# Minibinder swaps against a Pseudonocardiaceae glucose/arabinose dehydrogenase

The target is a beta-propeller glucose/arabinose dehydrogenase from Pseudonocardiaceae.

Target sequence: MAYAPPLRWTTAALIVLSLTGLTAVEGASAAPAPPASTSSHKPNLNAAPEVIATDIQMPWGLAILPGGDALITERQTSRILRIRQGHAPEPIRTIPDVYIPGGDGGLLGLDISPRFAQDNLVYVFFTAVGGESRIARFKLDSDEPLEVILAFTRGESHSGGRLKFGPDGMLYATVGDGHLSGSSQDLTNLNGKILRITPDGRPAPGNPFPNSPVWTYGHRNLEGLAWDAQGRMYASEFGEDAVDEINLIRPGRNYGWPMVEGFGDTDNGRLTNPLITFPTADASPAGIAISGNTLYMAALRGERLWTMPLVKGRIGQPTEHFQGVYGRLRTVEIAPDGALWLTTSNHPRQPREGDDRILRFPAR

Starting binder sequence: GDYFTLQLIKYTNDKGEKRYFLRQVPDDEEDLEELFDDDDENYATPKFKVPKKSLKGNKSVYKNPEVQKKIRAAQKKLQ

Modelled complex:
């Protein structure tokens, strides 16, 4: 009489099981999808990269579509471009109401729905007119207007802006402290946080604070999120004067900004130290990605890609790649085929001929 | 606990330039060998404990003279 269909747990992709034909899970499924490639196809950083696109204006967000095309955001033009190999970048939409500062705001993070094959939804994070940041979505190849799903007060800078669906099907967003005194420690404020929301913009079920999109707090400014194959969550974070860092992200935890930069007093476990810190000259970490047991970190000021081994939620020796070769690096993503995609961010400071670019390193 | 443990990691690039990183060492250290190759100069790098009491007044390691002294001593050992 015991009902124990082991296949349901081992094949989390199997959604329909009931004879009632209950596909009542037409909504966003919380089925655990692998957050990053777990295949033996690792990026080959020793291979010559393929230049997928050139002359892009500050590419920021990057998502790889089924079929291999990509979507990117251009930070200051407020455009979303479709990238197809062998074609010029194609503008597909201009996001309205983007506030374009001299600092770090604009049209920032981008990801596609975990159900993109069915719903065609694209999600974006941008800083908006009227003093707010917005998370919004639209259907690719549709004339339907952009739908704002979450809006909140922003500061003058430190916008964060990384947007990624996690393995739980929920949308995670990094939000910097906005240069707003006290914001990172204030749970009524969404600045200095990692947020976890449903695809519809509501606080996700199981969030640690009542009726709140806040997942973690005590952050300064963050541009990278990634998950390992066991679902552990990592974030890169900009420090102030001393160090930059990578944190292991656990729900409800306080990462200590502004009281602590880097390693410090944990206040009897109330504050959480990072896994590893970097001298700021070698980093300014932006996007991160994980393939197998390796974390990849794009560095702006450091003008390099860092790789680090991961073992059971711990980080080992960093190794640098491409120091100074491509300039400032903002976004790194692992494609379904195991390739590594990497964007430059050299405009406006020190653009080189053909900047900015998207580079692809093949899988081995 | 009354402390947390740090490890100073040295990386030397192809140009011979040295980079130093701090990592948190969990109380359970059995898997440290998996993080480094056998040829890795960091395999047996020094670890040091930072008593929470030593951070009084300067909560960040990087702004605490006592902890900075330990970091400098560890760097000297690694050369």
């Amino acid at each position: 009489m015991a009902y124990a269909p082991p296949l349901r747990w081992t094949t989390a992709a199997l959604i329909v099981l009931s004879l009632t034909g209950l596909t009542a899970v037409e909504g966003a499924s919380a089925a655990p999808a692998p957050p990053a490639s777990t295949s033996s196809h690792k990026p080959n950083l020793n291979a010559a990269p393929e230049v997928i696109a050139t002359d892009i204006q500050m590419p920021w967000g990057l998502a790889i579509l089924p079929g291999g095309d990509a979507l990117i955001t251009e930070r200051q033009t407020s455009r979303i471009l479709r990238i197809r190999q062998g074609h010029a970048p194609e503008p597909i939409r201009t996001i309205p109401d983007v506030y374009i500062p001299g600092g770090d705001g604009g049209l920032l993070g981008l990801d596609i729905s975990p159900r993109f094959a069915q719903d065609n939804l694209v999600y974006v994070f941008f800083t908006a007119v009227g003093g707010e940041s917005r998370i919004a979505r639209f259907k690719l190849d549709s004339d339907e207007p952009l739908e704002v799903i979450l809006a909140f007060t922003r500061g003058e800078s430190h916008s964060g802006g990384r947007l990624k669906f996690g393995p739980d099907g929920m949308l995670y967003a990094t939000v910097g402290d906005g240069h707003l005194s006290g914001s990172s420690q204030d749970l009524t404020n969404l600045n200095g946080k990692i947020l976890r929301i449903t695809p519809d913009g509501r606080p996700a079920p199981g969030n640690p604070f009542p009726n709140s999109p806040v997942w973690t707090y005590g952050h300064r400014n963050l541009e990278g999120l990634a998950w390992d194959a066991q679902g552990r969550m990592y974030a890169s974070e900009f420090g102030e004067d001393a160090v930059d860092e990578i944190n292991l992200i656990r729900p409800g935890r306080n990462y200590g900004w502004p009281m602590v930069e880097g390693f410090g007093d944990t206040d009897n476990g109330r504050l959480t130290n990072p896994l590893i810190t970097f001298p700021t000259a070698d980093a300014s970490p932006a996007g991160i990605a994980i393939s197998g047991n390796t974390l990849y970190m794009a560095a702006l000021r450091g003008e390099r890609l860092w790789t680090m081994p991961l073992v059971k939620g711990r980080i080992g020796q960093p190794t640098e790649h491409f120091q100074g070769v491509y300039g400032r690096l903002r976004t790194v993503e692992i494609a379904p085929d195991g390739a590594l995609w990497l964007t430059t961010s050299n405009h406006p400071r020190q653009p080189r001929e053909g900047d900015d670019r998207i580079l692809r390193f093949p899988a081995r | 606990g009354d402390y947390f443990t740090l490890q100073l990691i040295k990386y030397t690039n192809d140009k011979g330039e040295k980079r130093y990183f701090l990592r948190q060492v969990p109380d359970d250290e059995e898997d440290l060998e998996e993080l480094f190759d056998d040829d890795d100069e960091n395999y047996a790098t020094p670890k040091f404990k930072v008593p929470k009491k030593s951070l009084k007044g300067n909560k960040s390691v990087y702004k605490n003279p006592e902890v900075q002294k330990k970091i400098r001593a560890a760097q000297k050992k690694l050369q």

All structures and changes in binding described here are predicted, not measured.

## Glu34→Ile

Binder Glu34 sits in a loop against target Val311. The Ile variant is predicted to perform on par with the running best, the starting binder, and is not kept. Ile34 also touches Val311, suggesting that this contact needs no charge and gains little from a more hydrophobic side chain.

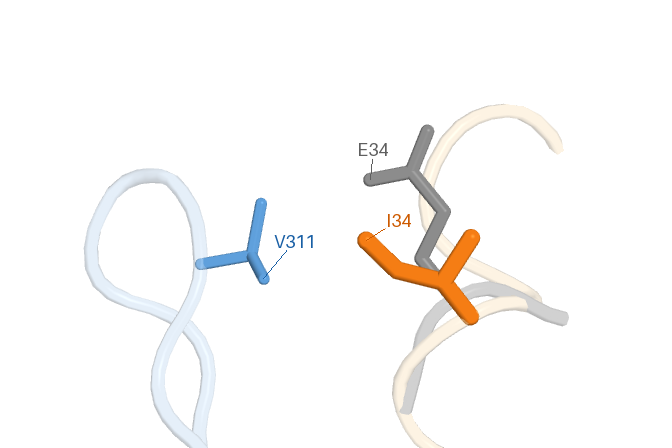
Glu34→Ile beside target Val311, with the old side chain gray, the new one orange and the target blue. Only one of the repeated predictions is pictured each time, with dashes for its possible hydrogen bonds; a bond that most other predictions lack is treated as absent in the text.

## Arg23→Thr

Arg23, on the binder's second strand, contacts target Ile276 and hydrogen-bonds to the Ile315 backbone, close to the like-charged Arg314. With Thr here, the binder likely ranks far below the running best, and Arg stays. The design cannot be placed reliably on the target. Threonine is probably too short for the hydrogen bond, a loss that appears to outweigh any relief of repulsion.

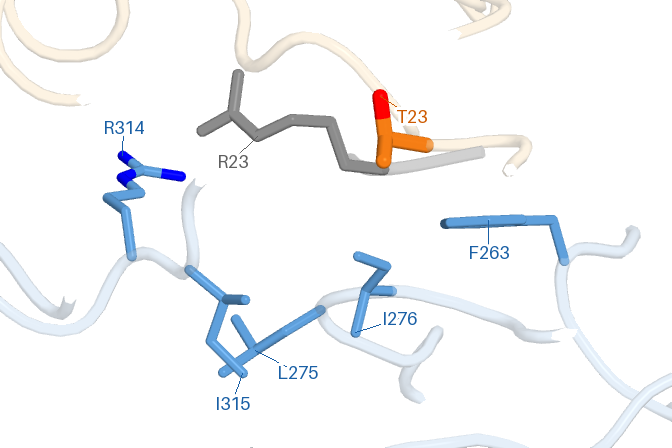
Arg23→Thr with target Ile276, Arg314 and Ile315.

## Leu35→Arg

Binder loop residue Leu35 rests against target Val311, Arg314 and Gly316. Following the swap, the target is expected to be bound more weakly than by the running best, so Leu stays. Arg35 finds no stable partner, and binder Arg23 loses its hydrogen bond. A positive charge probably suits neither the nonpolar Val311 nor the positive Arg314.

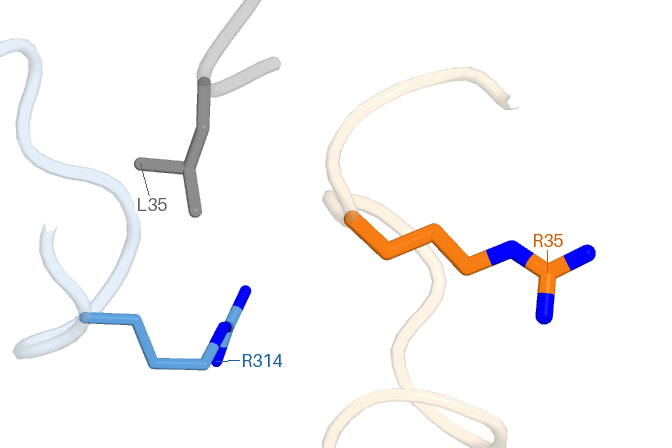
Leu35→Arg near target Arg314, with the old binder superimposed on the new pose.

## Asn13→Leu + Phe21→Val

On the binder's first strand, Asn13 hydrogen-bonds to target Glu320; on its second, Phe21 lies among target Ile276, Phe278, Pro279, Trp306 and Pro318. The design is predicted to perform far worse than the running best and is dropped. No dependable binding mode emerges. Valine may underfill the hydrophobic patch, and leucine's side chain cannot hydrogen-bond, but the two effects are not separated.

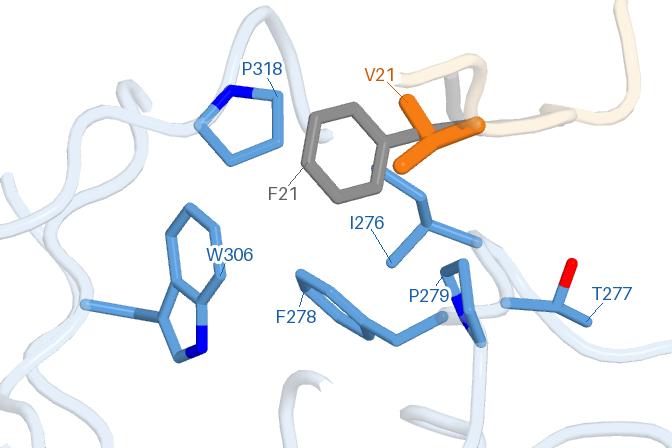
Phe21→Val among target Ile276, Phe278, Trp306 and Pro318.

## Leu22→Arg

Binder Leu22, in the second strand, touches target Phe263 and pairs backbone to backbone with Thr277. With Arg, the binder likely ranks far below the running best, and the swap is discarded. Its placement is uncertain. Replacing a nonpolar contact with a long, charged side chain may unsettle the strand pairing.

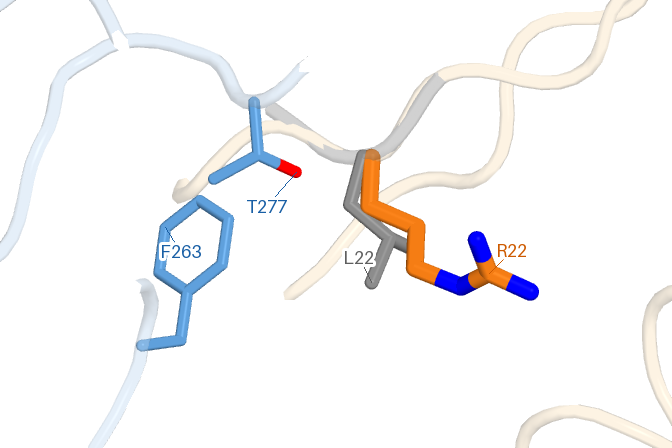
Leu22→Arg with target Phe263 and Thr277.

## Phe4→Leu + Arg23→Lys

Binder Phe4, in the first strand, lies on target Gly264, while binder Arg23 bonds to the target's Ile315 backbone. Following these swaps, predicted binding is far weaker than for the running best, and neither is kept. The model settles on no clear complex. Lysine keeps the charge but may lack arginine's reach and bonding geometry, although Leu4 could also be responsible.

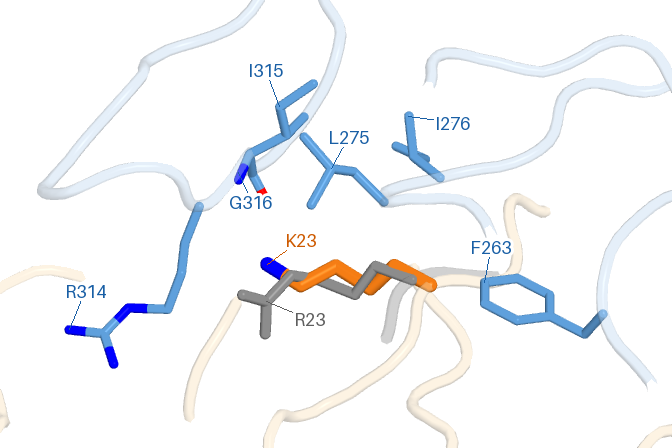
Arg23→Lys, overlaid on the earlier design's pose, with target Ile276, Arg314 and Ile315.

## Phe4→Tyr

This swap adds a hydroxyl to the binder ring that lies on target Gly264. The variant is predicted to perform better than the running best and takes its place. Tyr4 rests against target Asp265 and hydrogen-bonds to both Asp265 and the Thr266 backbone. The hydroxyl probably suits this polar loop, though contacts also shift elsewhere, with binder Leu32 now meeting target Arg314.

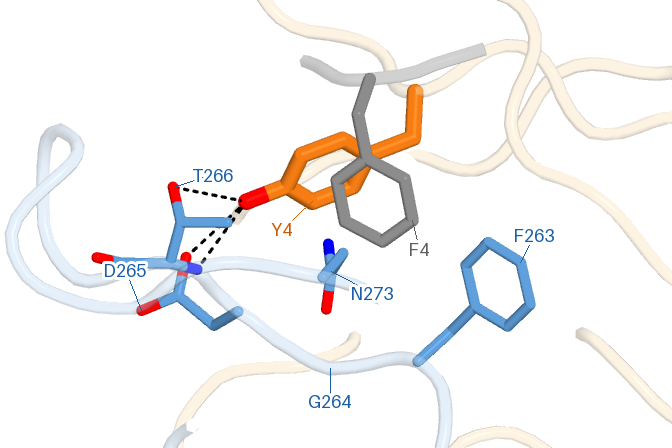
Phe4→Tyr with target Gly264, Asp265 and Thr266.

## Tyr3→Ser

Binder Tyr3, in the first strand, has no lasting contact with the target. With Ser, the binder likely ranks far below the running best, so Tyr stays. No reliable complex is obtained. Interface contacts do not explain this; the ring may support the binder's own fold.

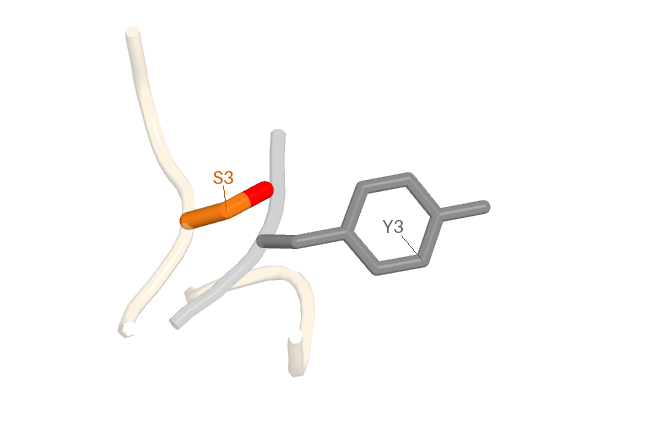
Tyr3→Ser, with no target residue near enough to draw.

## Arg23→Val + Asp28→Thr + Ser60→Lys

Binder Arg23 contacts target Ile276 and Ile315. In the binder's loops, Asp28 forms a salt bridge with target Arg314, and Ser60 grazes target Ala242, Glu261 and Phe263. Following these swaps, the target is expected to be bound far more weakly than by the running best, and all are dropped. The binder's position is unresolved. Val23 cannot make arginine's hydrogen bond, nor Thr28 the salt bridge, but no single cause is isolated.

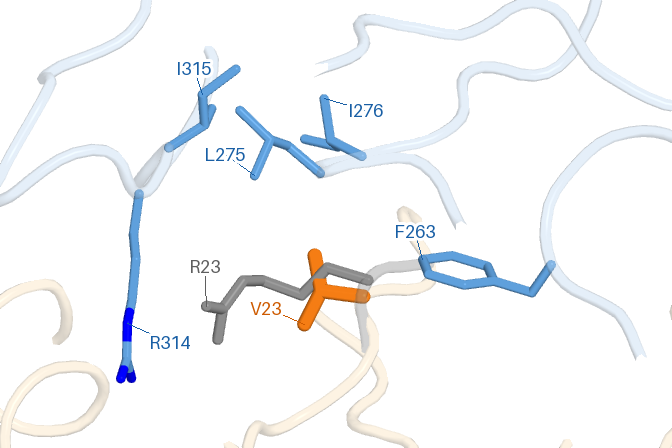
Arg23→Val with target Ile276, Arg314 and Ile315.

## Tyr11→Ile + Phe21→Ala + Leu32→Gln

Binder Tyr11, in the first strand, touches target Trp306, Thr319 and Glu320. Binder Phe21 covers the adjoining hydrophobic patch, and loop residue Leu32 meets target Arg314. The design is predicted to perform far worse than the running best and is set aside. It docks in no convincing way, plausibly because two rings are removed from around target Trp306, though Gln32 may contribute.

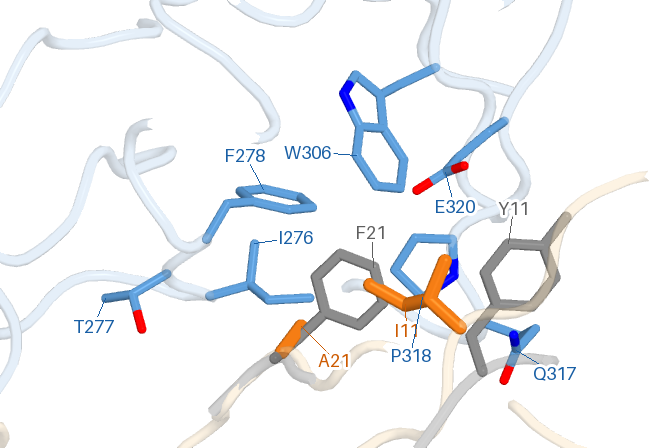
Tyr11→Ile + Phe21→Ala with target Phe278, Trp306, Pro318 and Glu320.

## Leu6→Ile + Asp38→Phe

Neither binder Leu6, in the first strand, nor Asp38, in a loop, holds a steady target contact in the running best. With both swaps, the design likely ranks higher, and it becomes the running best. The new residues also lack stable target partners, while binder Lys59 gains a contact with target Val260. The contacts offer little explanation, and neither swap can be credited alone.

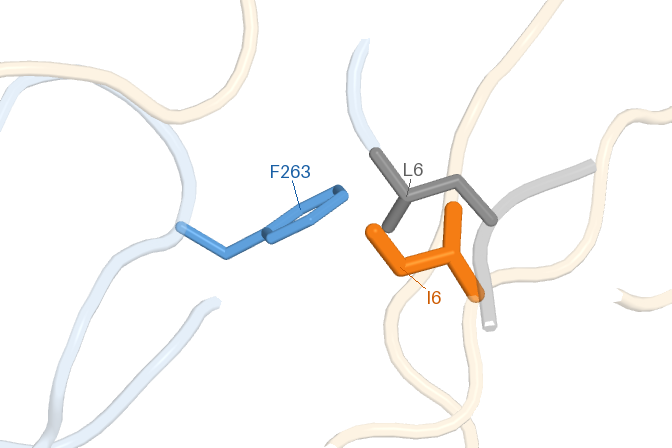
Leu6→Ile near target Phe263.

## Tyr4→Asp + Leu22→Met

Binder Tyr4 hydrogen-bonds to target Asp265 and Thr266, and binder Leu22 engages target Phe263 and Thr277. Following these swaps, predicted binding falls far short of the running best, which is retained. Asp4 loses hold of the target loop, possibly repelled by Asp265. Met22 keeps the backbone pairing with Thr277 but loses Phe263. Either loss could matter.

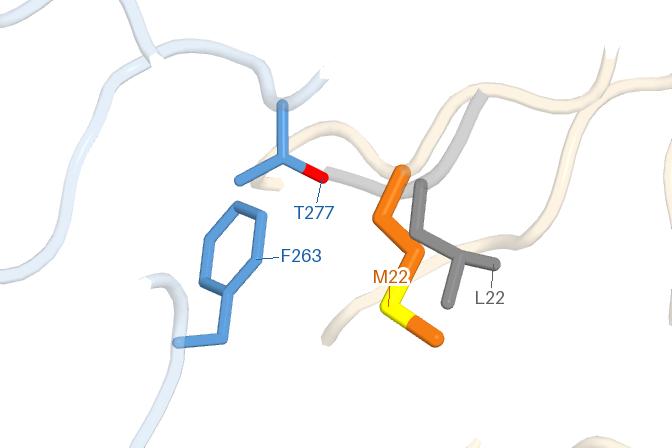
Leu22→Met with target Phe263 and Thr277.

## Arg19→Trp + Gln24→Val + Lys59→Gln

On the binder's second strand, Arg19 forms salt bridges with target Asp282 and Glu320, and Gln24 touches target Phe263 and hydrogen-bonds to Asn273. Binder loop residue Lys59 pairs with target Glu240. The variant is predicted to perform far worse than the running best and is rejected. Its binding geometry is undefined. Losing charge pairs and a hydrogen bond together is a plausible cause.

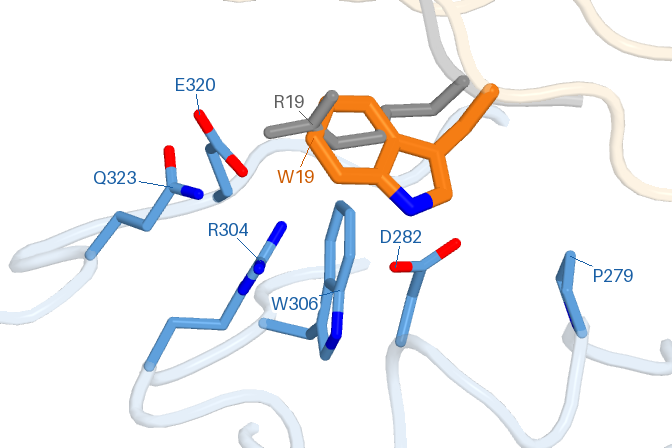
Arg19→Trp with target Asp282, Arg304 and Glu320.

## Phe21→Leu + Asp28→His

Binder Phe21 contacts target Ile276, Phe278, Trp306 and Pro318, while binder Asp28 pairs with target Arg314. With these swaps, the binder likely ranks far below the running best, and neither is adopted. No trustworthy placement results. Leucine, like valine and alanine, may be a poor substitute for the ring, but the lost negative charge could also count.

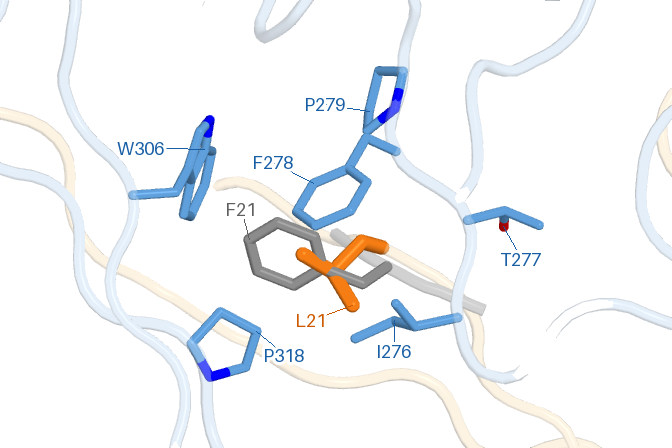
Phe21→Leu among target Ile276, Phe278, Trp306 and Pro318.

## Gln7→Met + Pro26→Glu + Asn58→Ser

Binder Gln7, in the first strand, has no stable target partner. In the binder's loops, Pro26 lies against target Arg314 and Asn58 brushes target Met259. Following these swaps, the target is expected to be bound better than by the running best, and all three are carried forward. Each new residue keeps much the same contacts as the old one. Glu26 may complement the charge of Arg314, but it forms no modelled salt bridge and its effect is not isolated.

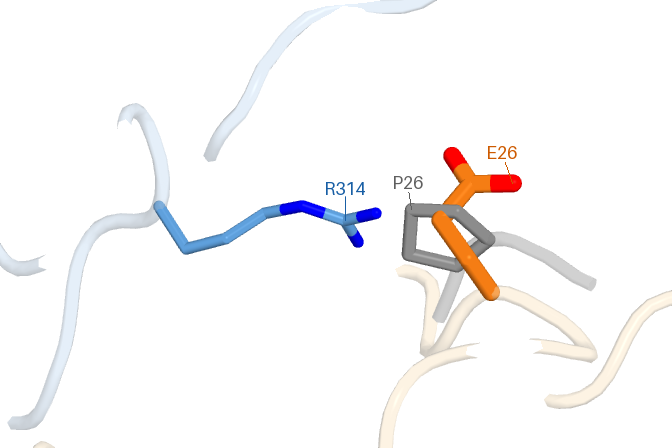
Pro26→Glu beside target Arg314.

## Asp28→Glu

This swap lengthens the binder side chain that forms a salt bridge with target Arg314. The variant is predicted to perform on par with the running best, so Asp stays. Glu28 makes no persistent target contact, suggesting that this bridge is dispensable, perhaps because binder Glu26 and Glu29 also lie by Arg314.

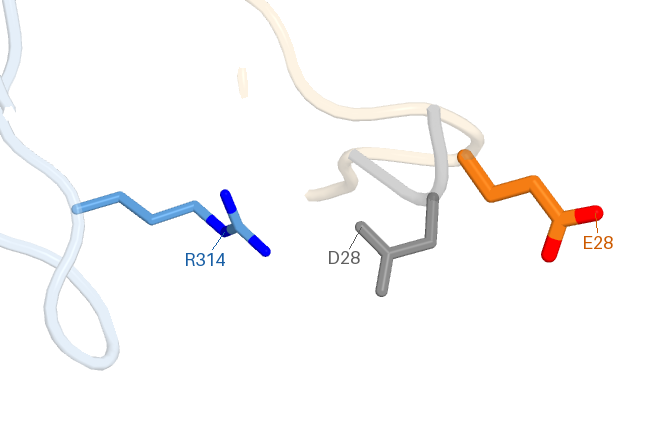
Asp28→Glu near target Arg314.

## What the target wants from a binder

The best design overall carries Phe4→Tyr + Leu6→Ile + Gln7→Met + Pro26→Glu + Asp38→Phe + Asn58→Ser. It is predicted to bind far better than the starting binder, and its interface is modelled with confidence.

Final binder sequence: GDYYTIMLIKYTNDKGEKRYFLRQVEDDEEDLEELFDFDDENYATPKFKVPKKSLKGSKSVYKNPEVQKKIRAAQKKLQ

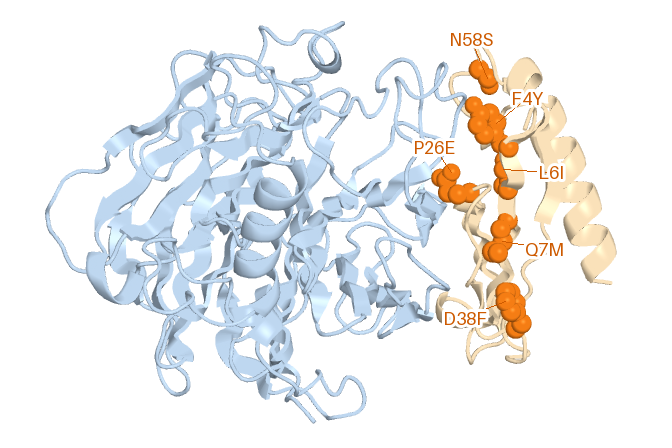
The final complex, with the target pale blue, the binder pale orange and side chains that differ from the start as orange spheres.

The predictions favor a binder strand paired with target Thr277. This strand carries an aromatic Phe21 on the patch around target Trp306, a nonpolar Leu22 against target Phe263, and a long Arg23 reaching the target's Ile315 backbone. On the binder's flanks, they favor Tyr4 hydrogen-bonding to target Asp265 and Thr266, and a hydrophobic Leu35 against target Val311. Binder Tyr11 adds a ring beside target Trp306, while binder Arg19 and Lys59 meet acidic target residues. Support for binder positions 11, 19, 21 and 59 is less direct, since they change only in combined swaps.

The predictions disfavor shortening binder Arg23, placing arginine at position 22 or 35 and, less certainly, removing the interface rings or the positive charges facing target acids. Binder residues without steady target contacts also deserve care, since replacing Tyr3 with serine is enough to weaken predicted binding greatly.